# Designing a minibinder for QueH, mutation by mutation

How do you grip a protein surface where long, positively charged side chains sit beside aromatic rings and prolines? Charges that are taken out of water need new partners, while rings and prolines offer nonpolar surface to lie against. That is the problem posed by this site on the epoxyqueuosine reductase QueH, from the Terrabacteria group.

Target sequence: MKVLLHMCCGPCSTYPVQELMNEGVDIQGYFYNPNIHPIEEHTKRRENVEKFSKIKKIPVIYDDDFRQTEWEDMKDMGDARCLHCYSVRLENAAKLAAQKGCDAFSTTLLVSPYQKHDLIKELGEKYAAQYGTTFLYRDFRPGFRQGQQMAREMELYRQKYCGCILSLPI

Starting design, a 71-residue minibinder: QPNPYATDPDSPFQLKYRRLEARGFSEGEILHIREAVDFLAYEIDPDNEYGLEGLTDAQFDALVARVLARQ

A model of the two together, with the target as the first chain:
Amino acid sequence: MKVLLHMCCGPCSTYPVQELMNEGVDIQGYFYNPNIHPIEEHTKRRENVEKFSKIKKIPVIYDDDFRQTEWEDMKDMGDARCLHCYSVRLENAAKLAAQKGCDAFSTTLLVSPYQKHDLIKELGEKYAAQYGTTFLYRDFRPGFRQGQQMAREMELYRQKYCGCILSLPI
Amino acid sequence: QPNPYATDPDSPFQLKYRRLEARGFSEGEILHIREAVDFLAYEIDPDNEYGLEGLTDAQFDALVARVLARQ
């Protein structure tokens, strides 16, 4: 079973990748996070994913095609911003999975207890149906703390905010 | 076993949610405040396996105040 895995960051990938590998899944990584700003933070997270992928020996497609208008003027830290950020990433993951002939797609966003988990699932299933692929749902949240510990042992950069410019730590 | 992030209403994770909700924060604000506090808990004690979940109410409130002072 070949699965396209959207990867939001190195640390968020640790537990989901381990669990999927233990299931015998053939993982094709996909780093696409147009919401991450400034460019310096985007570079750090991309480099973390590169480091992680070399350790785990998984291939990753890096999509640096940045859609400027998708994060512009988002002042509210709320549902509208989350919906947009999830939609952009999950739609492109579904498209790419179908184009590459993957059996399904999933996302490392499903590991974080600080994401809108049910919304991610709903959008993943919606875009899977729309693009003629399958959303492989897994609730990775029980492994969140284990994943953080794995990232620390691998010396991955630990991000200090969700990556959206409107949520930058001050 | 109940999932402390989804189904256990008495988990420390859910109790911290309700503590912020009682102060009038929105669901979106609570989501981001708790994440920021979790990062701070880890920085203060790198061996902290519990993050947000291991904080007392006093510790939690102090870190929330730090997060809000920068927002």

All structures and binding effects here are computed, so however plausible, they remain unmeasured predictions. Every mutation is in the binder, and each trial is compared with the best design so far, called the reference.

## Trial 1: D38F, F39L and P46D

What happens when an acid trades places along the interface? In helix 2, D38 hydrogen-bonds to the target's Y114 and forms a salt bridge with its R145. F39 rests on target residues Q159, K160 and Y161, while loop residue P46 grazes the target's R152.

Computed binding goes down sharply, and the start remains the reference. The variant has no reliable pose. Losing D38's charge is a plausible cause, but any of the mutations could contribute.

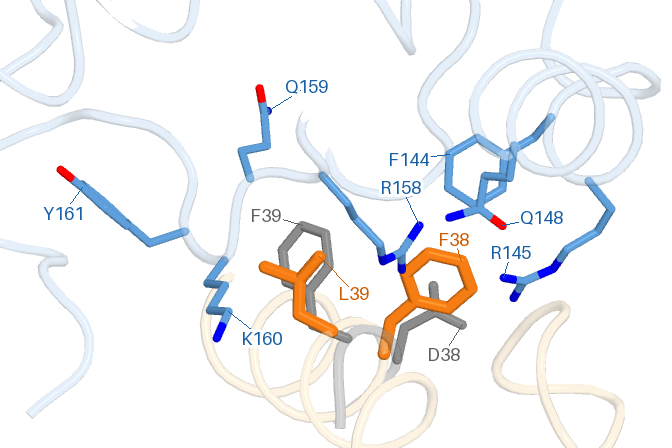
D38F and F39L, with the variant overlaid on the earlier pose near target R145 and R158–Y161, showing old side chains in gray, new ones in orange and target residues in blue. These views use one predicted model apiece and draw its polar contacts as dashes; some don't hold up in repeat predictions, and the text doesn't count them.

## Trial 2: F13Y, I30T and L52E

Can polar groups stand in for greasy ones? F13, in helix 1, lies against the target's P113 and Y114, and loop residue L52 also touches Y114. I30, in helix 2, has no lasting target contact.

The variant scores far above the reference and replaces it. Y13 hydrogen-bonds to the backbone of P113, E52 hydrogen-bonds to Y114, and T30 stays off the interface. Either new bond could explain the gain.

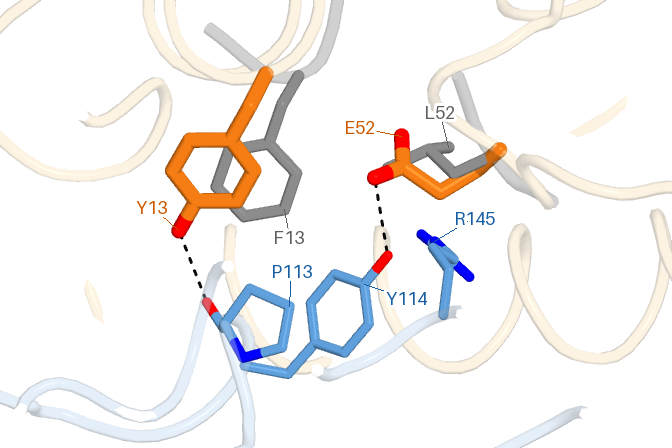
F13Y and L52E beside target P113, Y114 and R145.

## Trial 3: Y13F and E52L

What if Y13 and E52 revert, giving up their hydrogen bonds to target P113 and Y114, while T30 stays?

Computed binding drops steeply, so the reference stands. F13 and L52 still touch Y114, but only through packing. The earlier gain evidently depends on position 13, position 52 or both, since T30 alone cannot sustain it.

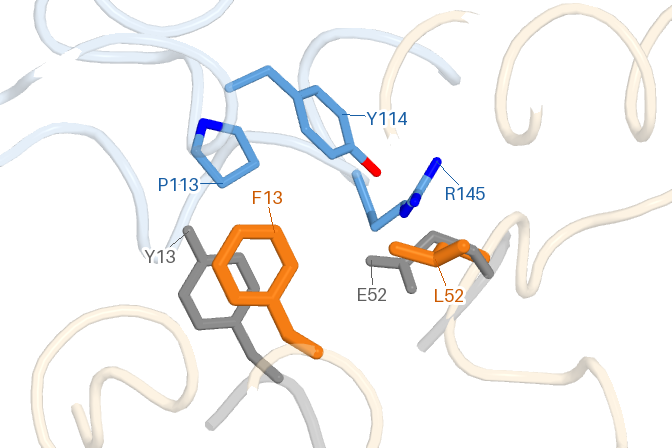
Y13F and E52L next to target P113, Y114 and R145.

## Trial 4: T7D and F39N

Does position 39 need a ring? F39 now leans on the target's R158 and K160, while loop residue T7 has no regular partner on the target.

Computed binding goes up, and this becomes the reference. N39 hydrogen-bonds to R158 and the backbone of K160, which suggests that a compact amide suits this polar loop. D7 makes no steady contact, though its contribution cannot be separated out.

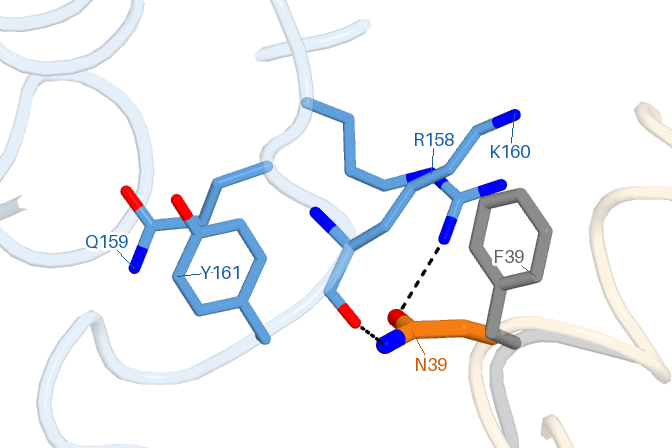
F39N facing target R158–Y161.

## Trial 5: N39R and E49R

How do arginines fare in place of N39, which bonds to target R158 and K160, and loop residue E49, which skims target R145?

The pair scores below the reference and is dropped. R39 reaches the backbone of the target's Q159 but loses asparagine's hydrogen bonds, and R49 remains peripheral. Those lost bonds, or extra positive charge near a basic surface, may be responsible.

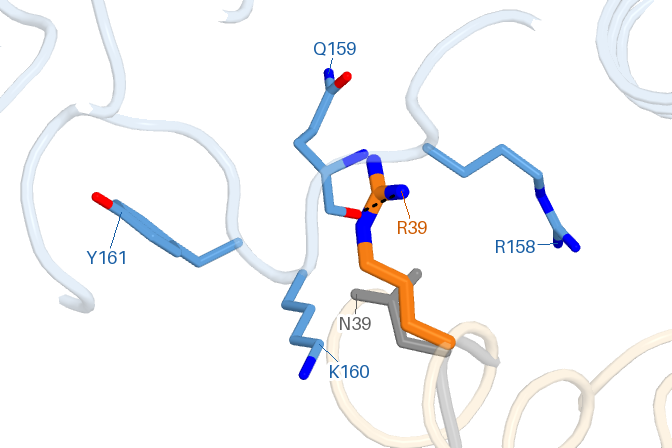
N39R alongside target R158–Y161.

## Trial 6: D38R

What does reversing a single charge do? D38 pairs with the target's R145 and hydrogen-bonds to its Y114.

Computed binding goes down a long way, leaving the reference in place. R38 packs against target Y114 and F144, but the salt bridge is gone and its charge sits near the target's R158. The binder's E52 also loses Y114. Repulsion probably compounds the loss of the acid.

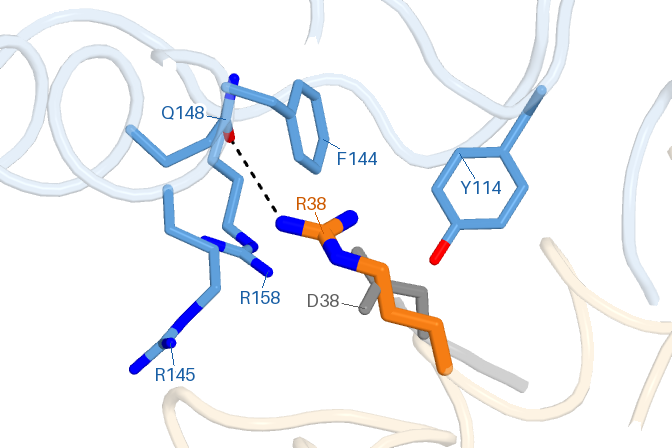
D38R among target Y114, F144, R145 and R158.

## Trial 7: G28D, E29W and D38W

Could a large ring take over from D38 at target Y114 and R145? Two other helix 2 residues change with it: G28, which brushes target D79 and K116, and E29, which has no stable contact.

This variant scores far below the reference and is discarded. W38 touches target Y114 and F144 but cannot form a salt bridge. D28 pairs with K116 while approaching the like-charged D79, and W29 finds no partner. The blame may be shared, but every variant lacking an acid at 38 has fared badly.

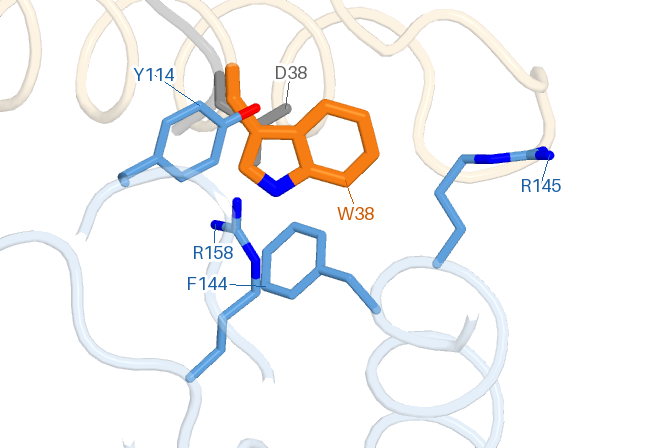
D38W near target Y114, F144, R145 and R158.

## Trial 8: Y50D

Does the side chain matter at loop residue Y50, whose backbone hydrogen-bonds to the target's R145?

Computed binding is essentially unchanged, and the reference keeps Y50. D50 makes the same backbone bond, which probably explains why such a different residue is tolerated.

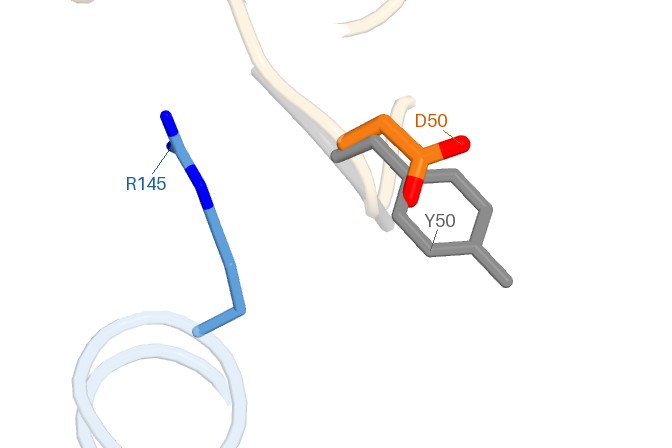
Y50D beside target R145.

## Trial 9: P2K

What about a lysine near the N-terminus, where P2 makes no consistent target contact?

It scores level with the reference and is not adopted. K2 does not engage the target either, so its charge presumably has little to act on.

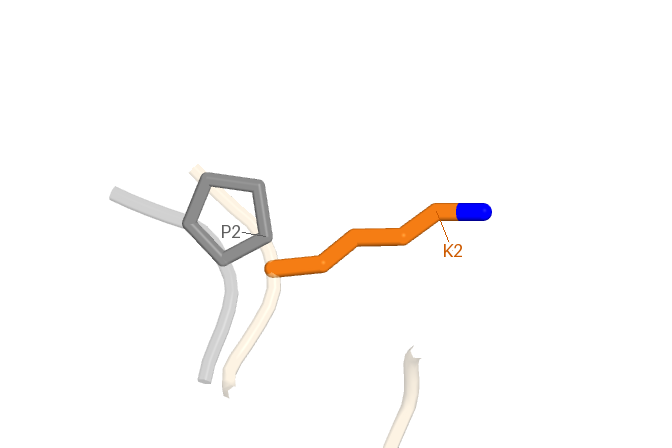
P2K, with no target residue close enough to draw.

## Trial 10: P46L

Can leucine replace P46, a loop residue that only glances off the target's R152?

Computed binding goes down, so proline stays. L46 has no steady target contact, and hydrogen bonds from binder D38 to target Y114 and binder Y42 to target R145 disappear. Proline's rigid ring may help hold the neighboring structure in position.

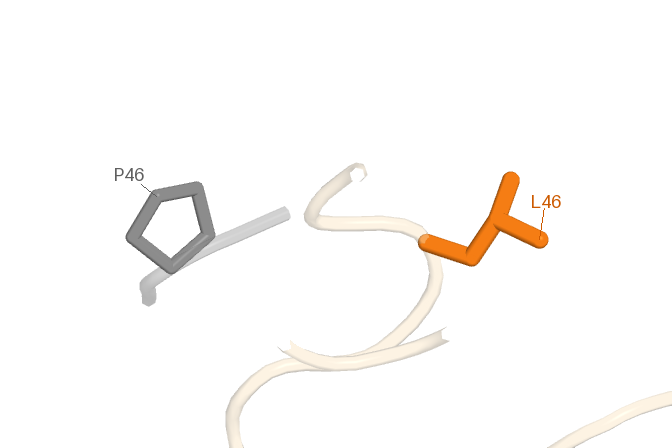
P46L, with the old binder overlaid on the new pose and no target residue near enough to draw.

## Trial 11: L31V

How does a shorter side chain do at L31, which spans the target's Y114 and K116 from helix 2?

Valine scores below leucine and is rejected. V31 retains Y114 but no longer reaches K116, so lost packing is a likely cause. Valine is also less comfortable in helices.

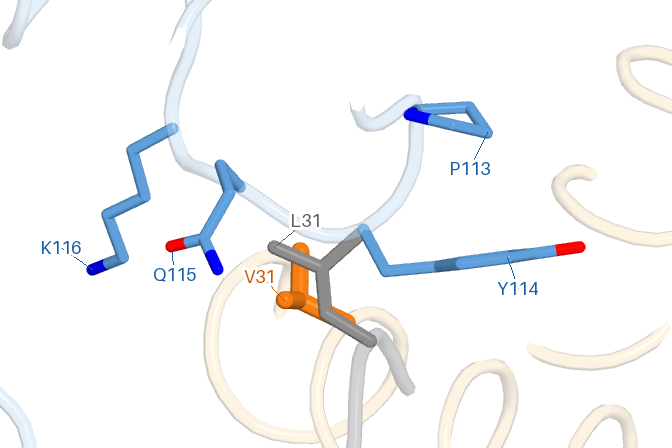
L31V against target P113–K116.

## Trial 12: Y13F and Y50D

What happens when Y13 loses the hydroxyl that bonds to target P113, while Y50, whose backbone meets target R145, becomes aspartate?

Computed binding holds steady, and the reference is retained. F13 packs against P113 and Y114, and D50 keeps the backbone bond. Since Y50D alone is neutral, the hydroxyl at 13 appears dispensable. That points to E52 as the main source of the gain in trial 2.

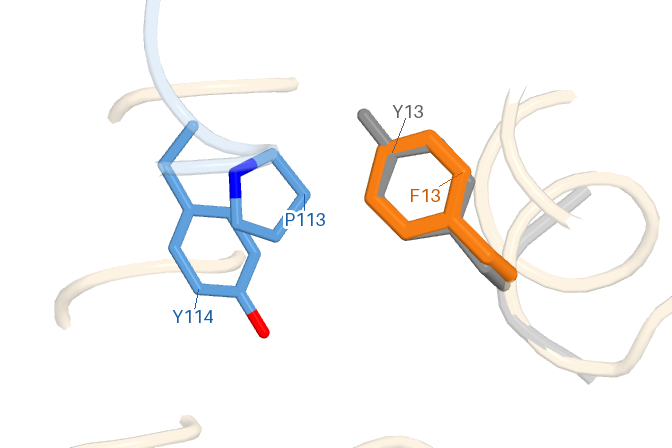
Y13F next to target P113 and Y114.

## Trial 13: E29T, H32L and P46Y

How much can change at the margins? E29 and H32, in helix 2, lack persistent target contacts, and P46 only grazes the target's R152.

The variant scores far below the reference and is set aside. No dependable pose emerges, so contacts cannot explain the result. Losing P46 is a suspect given trial 10, though it is not isolated here.

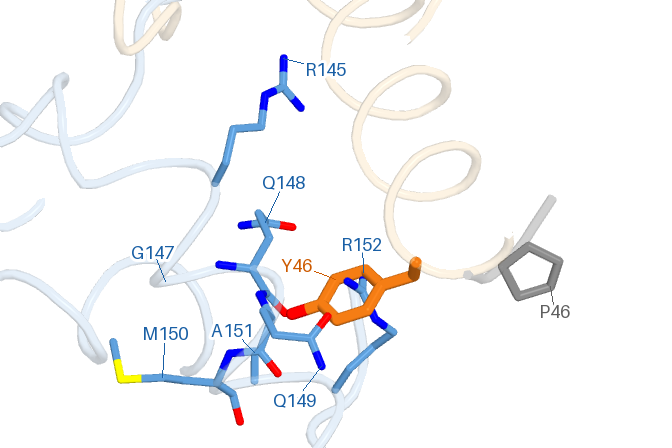
P46Y, with the variant overlaid on the earlier pose near target R145 and G147–R152.

## Trial 14: R34M

Does R34 need its charge? This helix 2 residue lies against the target's Y114 without forming a salt bridge.

Computed binding goes up, making this the new reference. M34 keeps the contact, and the binder's Y13 now touches Y114 too, although D38 loses its hydrogen bond to that residue. Methionine probably supplies similar packing without bringing a positive charge to a basic site.

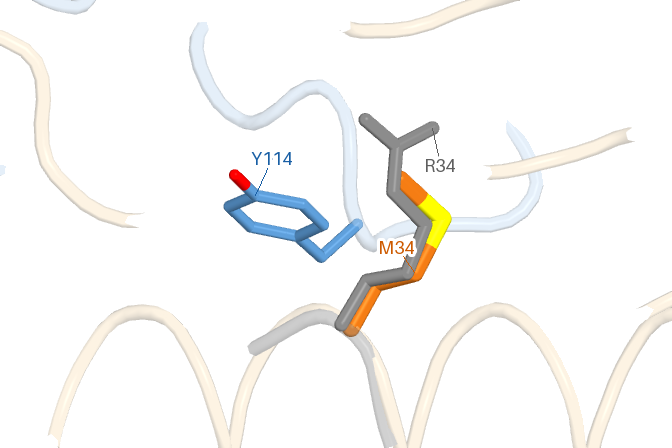
R34M against target Y114.

## Trial 15: A6Q and L31W

Is there room for larger residues? Loop residue A6 lightly touches the target's R141, and L31 sits on its Y114 and K116.

Together the mutations score below the reference, and neither is kept. Q6 gains a hydrogen bond to R141, and W31 keeps leucine's partners, but binder Y5 loses target P142 and binder E27 loses K116. Added bulk at either position may displace its neighbors.

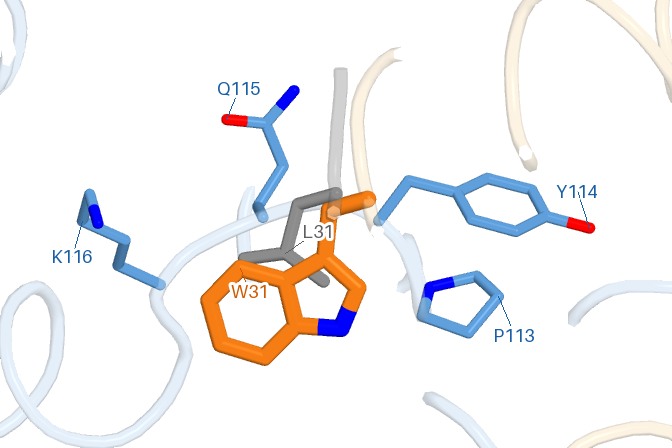
L31W beside target P113–K116.

## Trial 16: D38E and Y42L

What about a longer acid and a smaller neighbor? D38 now forms salt bridges with target R145 and R158. Y42, one helical turn along, hydrogen-bonds to R145 and lies against R158.

Computed binding stays about the same, and the reference holds. E38 keeps the R145 salt bridge and hydrogen-bonds to target Y114, while L42 still packs on R158. Charge seems to matter more than length at 38, though the two mutations could offset each other.

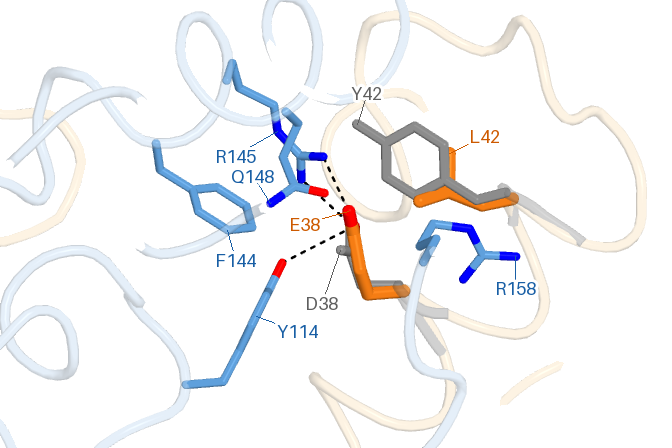
D38E and Y42L among target Y114, F144, R145 and R158.

## What this target wants

The best design comes from trial 14 and carries T7D, F13Y, I30T, R34M, F39N and L52E. It scores far above the start, with a confidently predicted interface.

Final sequence: QPNPYADDPDSPYQLKYRRLEARGFSEGETLHIMEAVDNLAYEIDPDNEYGEEGLTDAQFDALVARVLARQ

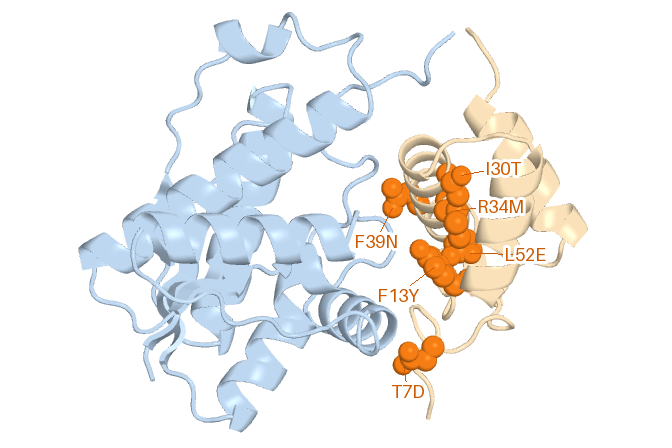
The final complex, with the target in pale blue, the binder in pale orange and side chains that differ from the start as orange spheres.

The predictions favor surrounding the target's Y114 with packing side chains: an aromatic ring at binder position 13, leucine at 31 and methionine at 34. They also favor acids facing the neighboring arginines. Position 38 takes aspartate or, apparently, glutamate, while E52 links target Y114 and R145 in the final model.

Asparagine at 39 appears to suit the target's R158, and proline is preferred at 46. Binder N3, Y5, E35 and E53 also contribute contacts but were never varied, whereas positions 2 and 50 tolerate the changes tried.

The computed results argue against removing the acid at 38, adding positive charge near target R145 and R158, shortening or probably enlarging L31, and replacing P46 merely because it makes so little contact.